# Side-chain swaps in a nanobody against a cyclin-dependent kinases regulatory subunit

The target, a eukaryotic cyclin-dependent kinases regulatory subunit: MPSQQIQYSEKYYDDTYEYRHVILPPDIAKLLPKNRLLSEAEWRGLGVQQSRGWVHYAIHRPEPNILLFRRPKQTDTQQTQNNIVSKQQQSQEQRPVDVLP

The starting nanobody, numbered sequentially along the chain: QVQLVESGGGSVQAGGSLRLSCAASGSTGGIIFMGWFRQAPGKEREGVAALSTKYSITYYADSVKGRFTVSLDNAKNTVYLQMNSLKPEDTALYYCAAIKPTGDYREELRNIFYWGQGTQVTVSA

Predicted complex (target, then binder):
């Protein structure tokens, strides 16, 4: 079945934030709320696998299955800390789940 | 390998109720999401109701909110769909699906979708 994969964009930036969009399969898109943003648990529960700090910040109305994410730009030290916390979560879950930084 | 077997479909008059079951077997460890999808003739398949097995979060399409309830029996590896106040528009082949994560960051993150063969629900006016 085409469109069975969650697709992750490369990151893009402005002065304050880094951004990523995530393309959900159309089959799953109907499960998205039309007029509110997803919590971290909600988008992780749909299969999105990325590091901590990402926020679903806007609804892409032309194609609602595209989730728009951003987080504040981080120093190398902050990025390392966020990656360490994500790995600790994986270890505590008894089954490793790799995440995209 | 995960096998999904649906049951509980059938014919009912509008306003009636049905309960669908989907039993998962095989390598079921690591499933993060189980849910129900449907396809009516000539239409694209659409998500109906699902839940995250890890976070205990439920998801519903707007067209079924308040009428359908998804639930999970972990001991039986079985997800259910209680369908109340059925309408003719709910007529479709209902599929169970499960998602397992695969790979690591370096191998591109992918989810494997497992699908059942479907169970027919027919709602007459």
């Amino acid at each position: 079945m085409p469109s069975q994969q969650i697709q992750y964009s490369e990151k893009y930036y402005d002065d304050t934030y880094e951004y990523r969009h995530v393309i959900l399969p159309p089959d799953i898109a109907k499960l998205l709320p039309k007029n509110r943003l997803l919590s971290e648990a909600e988008w992780r529960g749909l299969g999105v696998q990325q590091s901590r700090g990402w926020v679903h910040y806007a609804i892409h109305r032309p194609e609602p299955n595209i989730l728009l994410f951003r987080r504040p730009k981080q120093t190398d030290t902050q990025q390392t800390q966020n990656n360490i916390v994500s790995k600790q979560q994986q270890s505590q879950e008894q089954r490793p789940v790799d995440v995209l930084p | 390998q995960v096998q999904l077997v649906e049951s509980g479909g059938g014919s009912v008059q509008a306003g009636g109720s049905l309960r669908l079951s989907c039993a998962a077997s095989g390598s079921t460890g690591g499933i993060i999401f189980m849910g129900w999808f449907r396809q009516a003739p000539g239409k694209e398949r659409e998500g109906v109701a699902a839940l995250s097995t890890k976070y205990s979060i439920t998801y519903y399409a707007d067209s079924v909110k308040g009428r359908f309830t998804v639930s999970l029996d972990n001991a039986k590896n079985t997800v259910y769909l209680q369908m109340n106040s059925l309408k003719p528009e709910d007529t479709a082949l209902y599929y169970c699906a499960a998602i397992k994560p695969t790979g690591d960051y370096r191998e591109e993150l992918r989810n494997i979708f497992y699908w059942g063969q479907g169970t027919q629900v027919t709602v007459s006016a």

All structures and binding outcomes here are computed, and none has been measured.

## Round 1: N111M

Binder N111, in CDR3, hydrogen-bonds to the backbone of target G47. The model suggests that N111M lowers affinity, so the starting design remains the current lead. Methionine touches target I6 and G47 and makes a backbone hydrogen bond with target Q4, but the framework loses its backbone bond to target D27. The longer side chain may fit only by disturbing the surrounding interface.

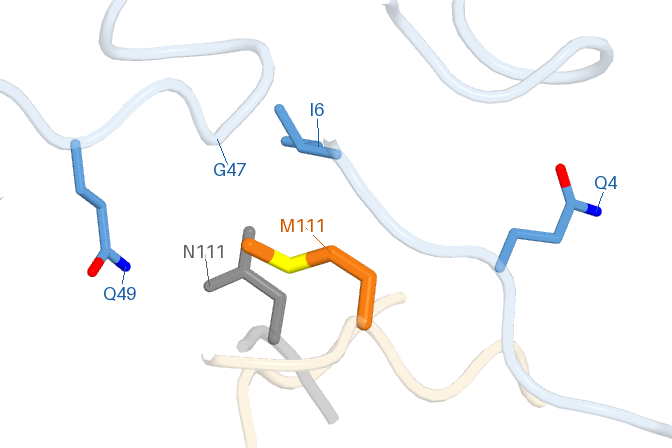
N111M with target Q4, I6, G47 and Q49, showing the old side chain in gray, the new one in orange and target residues in blue. In every panel, a dashed line is a polar contact in that particular model; the discussion ignores those that don't recur across predictions.

## Round 2: Y55F

Binder Y55, in CDR2, lies against the helical target residues A41, R44 and G45. For Y55F, the predicted result is a large loss of binding relative to the current lead. Phenylalanine touches the same three residues. The hydroxyl appears to matter, but the contacts do not show why.

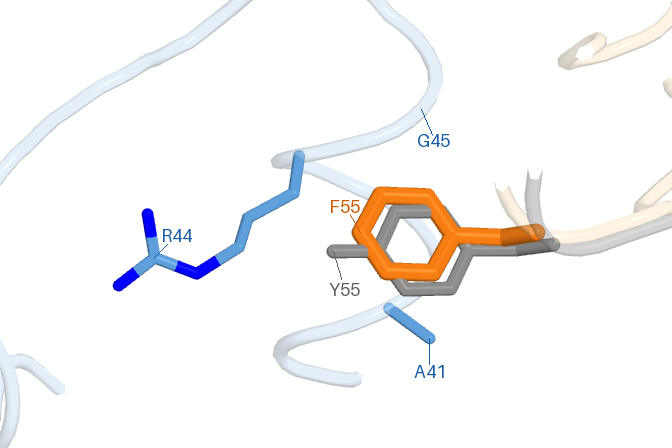
Y55F beside target A41, R44 and G45.

## Round 3: F33V

Binder F33, in CDR1, rests on target L31 and L46. F33V is a predicted loss for binding. Valine only grazes target L31, G45 and L46, the binder shifts, and the framework's backbone bond to target D27 disappears. Valine is probably too short to cover this hydrophobic patch.

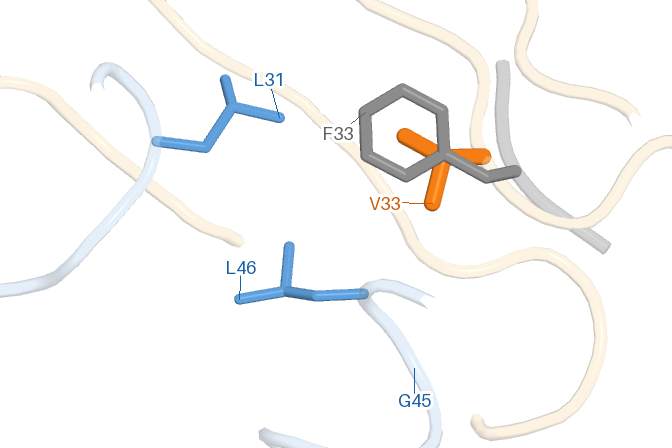
F33V with target L31, G45 and L46.

## Round 4: L109K and F113I

In the binder's CDR3, L109 contacts target Y8, Q49, D98 and L100, while F113 contacts target Q4, P25 and I28. Once L109K and F113I are introduced, the modelled interaction weakens. Lysine brushes target I6, Y8 and L100, and isoleucine keeps only a faint contact with target Q4. Both sites lose packing, so either swap could be responsible.

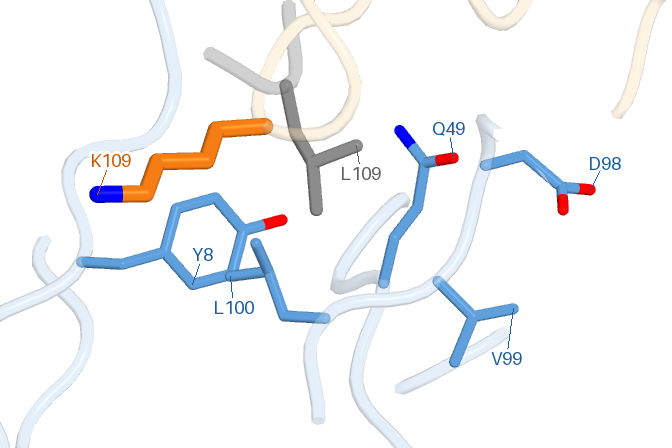
L109K among target Y8, Q49, D98, V99 and L100.

## Round 5: Y55R and L109T

Binder Y55 covers target A41, R44 and G45, and binder L109 sits among target Y8, Q49, D98 and L100. The model suggests that Y55R with L109T leaves affinity lower than before. Arginine retains only target A41, and threonine only target Q49, to which it hydrogen-bonds. The pose shifts, and binder E107 forms salt bridges with target K11 and R20. These polar gains apparently fail to offset the packing lost at the two sites.

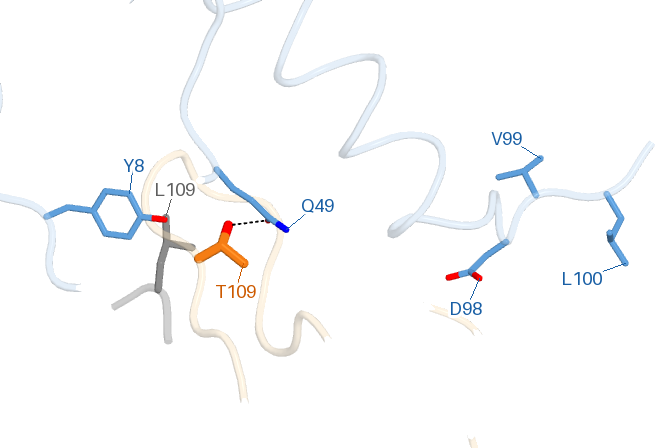
L109T with target Y8, Q49, D98, V99 and L100.

## Round 6: Y59A and Y105V

Binder Y59, in CDR2, contacts target L31, G45 and L46 and hydrogen-bonds to the backbone of target E42. Binder Y105, in CDR3, lies on target V99, L100 and P101. With Y59A and Y105V, computed binding falls far below that of the current lead. No reliable complex emerges. Removing the ring and hydrogen bond of Y59 is a plausible cause, although the pair does not isolate it.

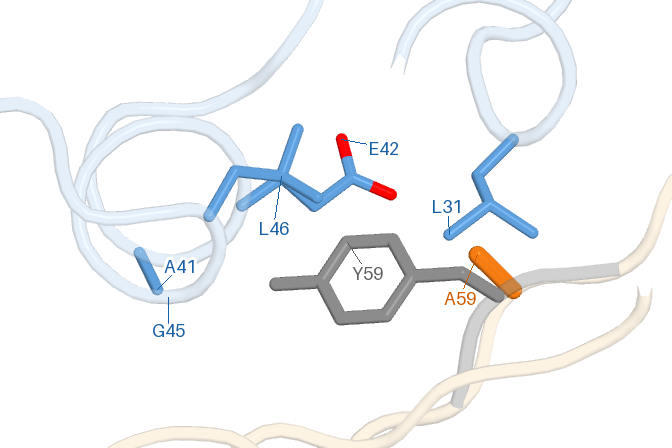
Y59A, with the variant laid onto the earlier design's pose, near target L31, A41, E42, G45 and L46.

## Round 7: F33Y

F33Y adds a hydroxyl to the binder ring that meets target L31 and L46. The swap is a large predicted loss for binding, and the model cannot place the binder with confidence. The leucine patch may offer neither room nor a hydrogen-bonding partner for the added group.

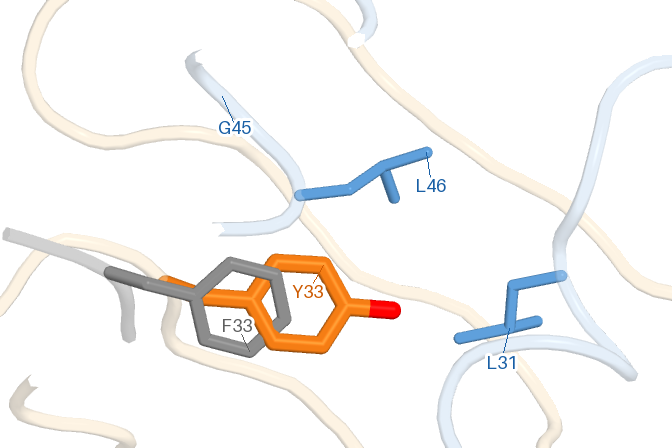
F33Y next to target L31, G45 and L46.

## Round 8: I99L and Y105L

In CDR3, binder I99 has no consistent target contact, while binder Y105 touches target V99, L100 and P101. Once I99L and Y105L are introduced, the predicted interaction strengthens, and this variant becomes the current lead. Binder L99 lightly touches target L46 and G47, binder L105 grazes target V99, and binder I32 now meets target G45. These modest contacts do not clearly explain the gain, and neither swap can be credited alone.

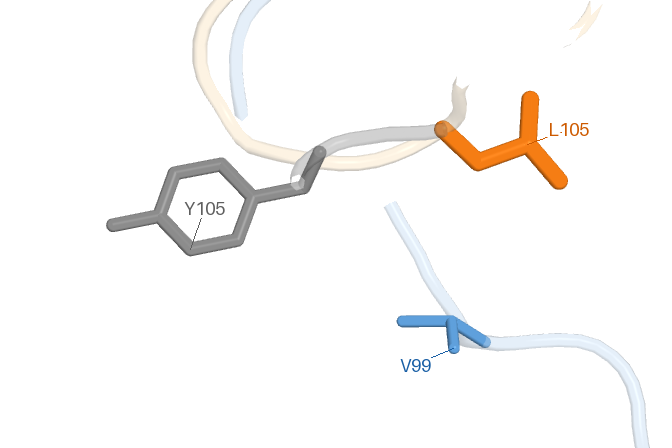
Y105L near target V99, with the old binder laid onto the new pose.

## Round 9: F33W

In the current lead, binder F33 rests on target L46. The model suggests that F33W leaves affinity far lower than before, and it finds no dependable pose. The larger indole probably crowds the site. Together with the valine and tyrosine results, this points to a close fit around phenylalanine.

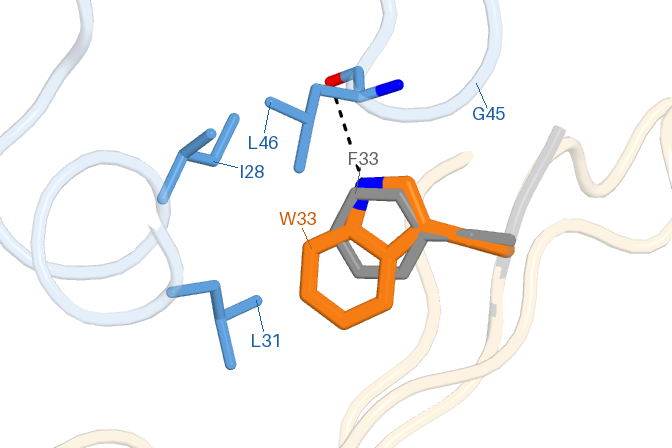
F33W with target I28, L31, G45 and L46.

## Round 10: Y59R

Binder Y59 contacts target L31, E42, G45 and L46 and hydrogen-bonds to that glutamate's backbone. For Y59R, the computed result is a large loss relative to the current lead. The binding pose becomes uncertain. Although target E42 is acidic, a flexible, charged side chain is likely a poor substitute for a ring lying against leucines.

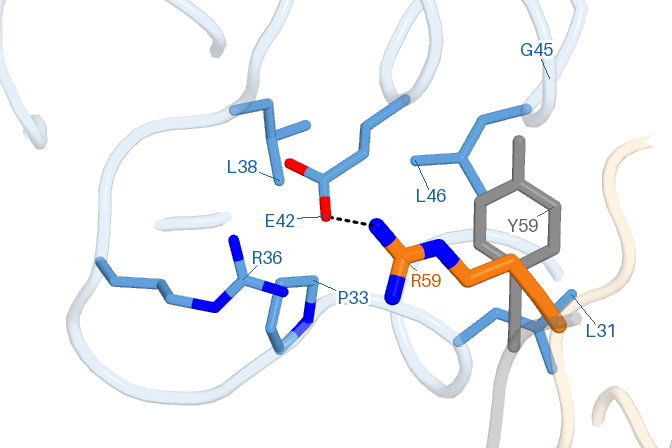
Y59R among target L31, P33, R36, L38, E42, G45 and L46.

## Round 11: F113L

Binder F113 now lies against target S3 and I28. F113L is a large predicted loss for binding. Leucine makes only glancing contact with target D27 and I28, and framework residues F37 and E46 lose their contacts with target I28 and K30, respectively. An aromatic ring seems necessary to span the space between the target's N-terminal segment and the helix bearing I28.

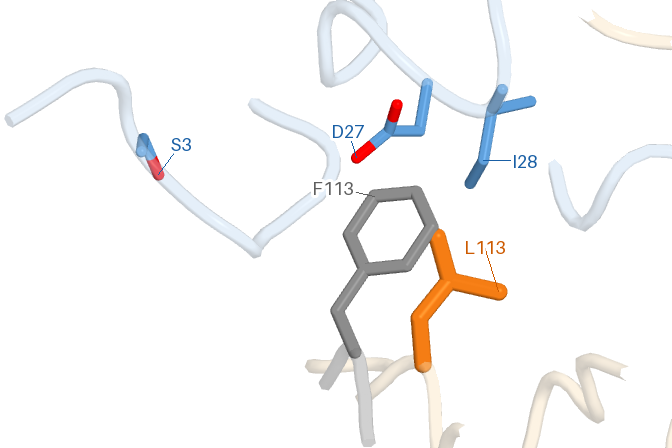
F113L beside target S3, D27 and I28.

## Round 12: F113Y

F113Y adds a hydroxyl to the same binder ring, between target S3 and I28. With this swap, the modelled interaction strengthens, and the variant becomes the current lead. Tyrosine keeps both contacts. Elsewhere, binder K54 forms a salt bridge with target E93, and binder P101 and R110 pick up target V97 and Q5, while a few other contacts lapse. The hydroxyl may suit the polar N-terminal segment, though it shows no hydrogen bond in this design.

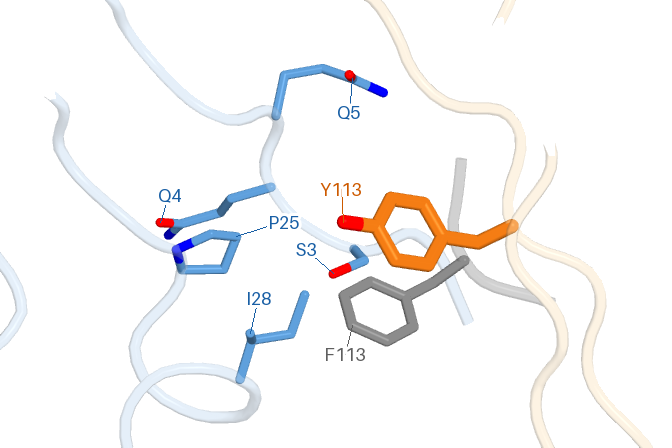
F113Y with target S3, Q4, Q5, P25 and I28.

## Round 13: N111Y

In the current lead, binder N111 hydrogen-bonds to target Q49, to the backbone of target G47 and, through its own backbone, to target Q5. The model suggests that N111Y sharply lowers affinity. It yields no trustworthy complex. As with methionine, the likely problem is too much bulk in a confined site.

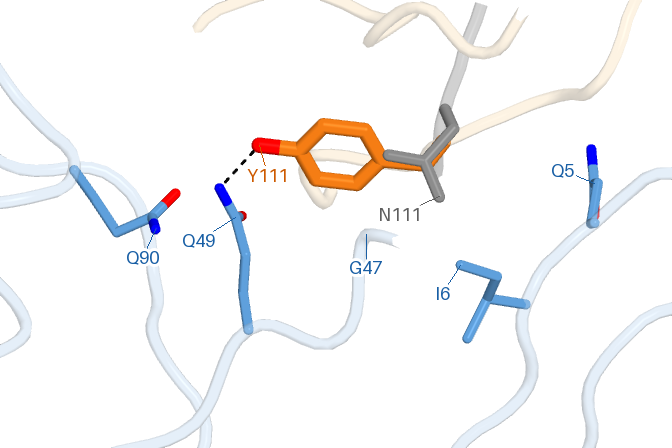
N111Y among target Q5, I6, G47, Q49 and Q90.

## Round 14: N111V

N111V places a small nonpolar side chain where the binder's asparagine bonds to target Q5, G47 and Q49. The predicted result is rough parity with the current lead, and the swap is not carried forward. Valine touches those three residues only lightly. Binder E107 gains a salt bridge with target R20, while binder K54 loses its bridge to target E93. Compact size seems to matter more here than hydrogen bonding, although the new contacts may compensate.

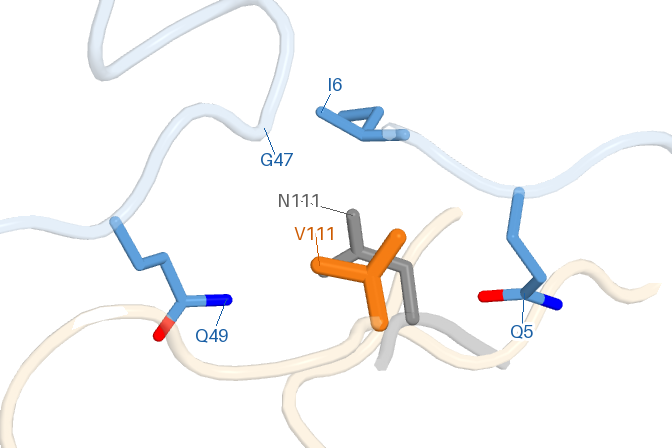
N111V with target Q5, I6, G47 and Q49.

## Round 15: F33V and Y55I

Binder F33 covers target L31 and L46, and binder Y55 covers target A41, R44 and G45. F33V with Y55I is a large predicted loss for binding, with no well-defined pose. Removing both rings probably leaves too little grip on the helices. F33V was already unfavorable in the starting design, and the share due to Y55I is unresolved.

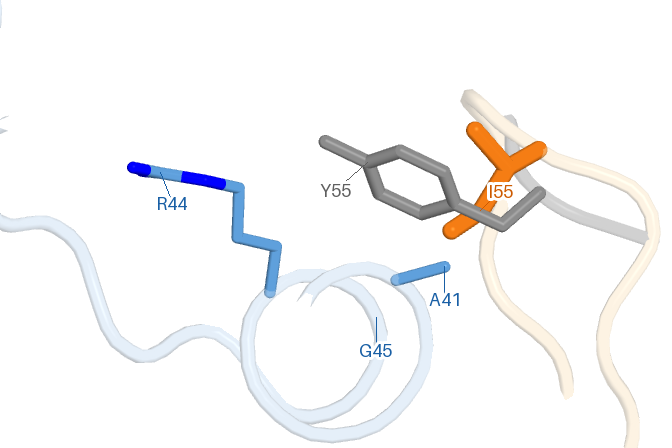
Y55I beside target A41, R44 and G45.

## Round 16: Y59W and P101R

Binder Y59 contacts target L31, G45 and L46 and bonds to the backbone of target E42, while binder P101, in CDR3, touches target V97. Once Y59W and P101R are introduced, the computed interaction weakens greatly. The model settles on no convincing arrangement. Tryptophan may be unable to reproduce tyrosine's fit, or losing proline may loosen CDR3, and this round cannot separate the two.

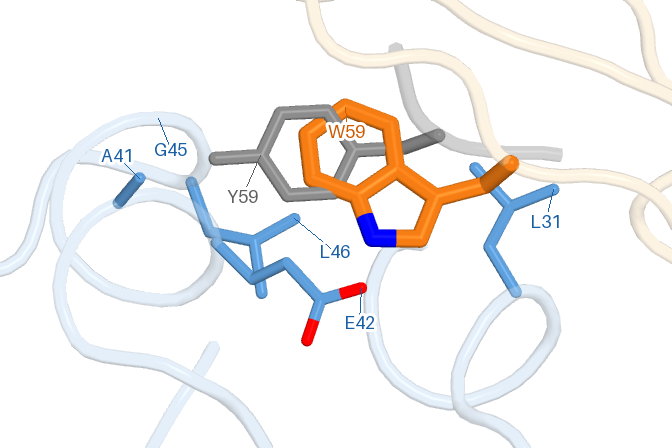
Y59W with target L31, A41, E42, G45 and L46.

## Round 17: L109P

Binder L109 contacts target Y8, Q49, V99 and L100. The model suggests that L109P raises affinity, making this variant the current lead. Proline keeps the contacts with target Y8, Q49 and L100, and binder Y113 gains a hydrogen bond to the backbone of target Q4. Proline may stiffen CDR3 in a useful shape while preserving the packing that the lysine and threonine variants largely gave up.

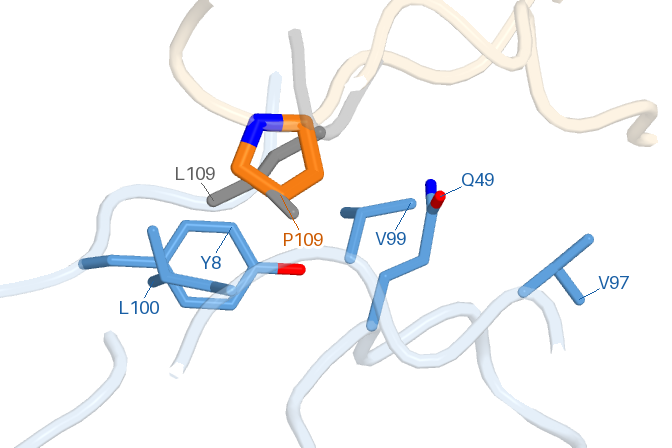
L109P among target Y8, Q49, V97, V99 and L100.

## The final design

The best design carries I99L, Y105L, L109P and F113Y, all in CDR3. It is predicted to bind far better than the starting nanobody, with a confidently modelled interface.

Its sequence: QVQLVESGGGSVQAGGSLRLSCAASGSTGGIIFMGWFRQAPGKEREGVAALSTKYSITYYADSVKGRFTVSLDNAKNTVYLQMNSLKPEDTALYYCAALKPTGDLREEPRNIYYWGQGTQVTVSA

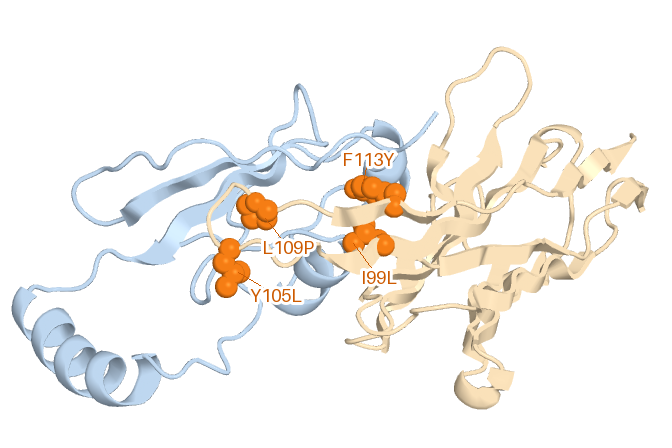
The whole final complex, with the target in pale blue, the binder in pale orange and the side chains that differ from the start as orange spheres.

## What the target wants from a binder

The predictions favor three specific aromatic residues against the target's helices. Binder position 33 suits phenylalanine on target L31 and L46. Position 55 suits tyrosine over target A41, R44 and G45, and position 59 suits a tyrosine that covers the leucines and bonds to the backbone of target E42. Every variant altering these positions fares worse, even when it only adds or removes a hydroxyl. Binder F37, R45 and G47, which are not varied, add packing, a salt bridge and a backbone hydrogen bond around target D27.

CDR3, which mainly meets the target's loops, offers more room for change. The predictions favor an aromatic ring at binder position 113, preferably tyrosine, between target S3 and I28, and proline at 109 against target Y8, Q49 and L100. Position 111 suits a compact residue such as asparagine or valine, and leucines at 99 and 105 are favored as a pair.

The changes to avoid, by these predictions, are long or bulky side chains at 111, aliphatic replacements at 113, and swaps that trade close packing for charged or polar contacts.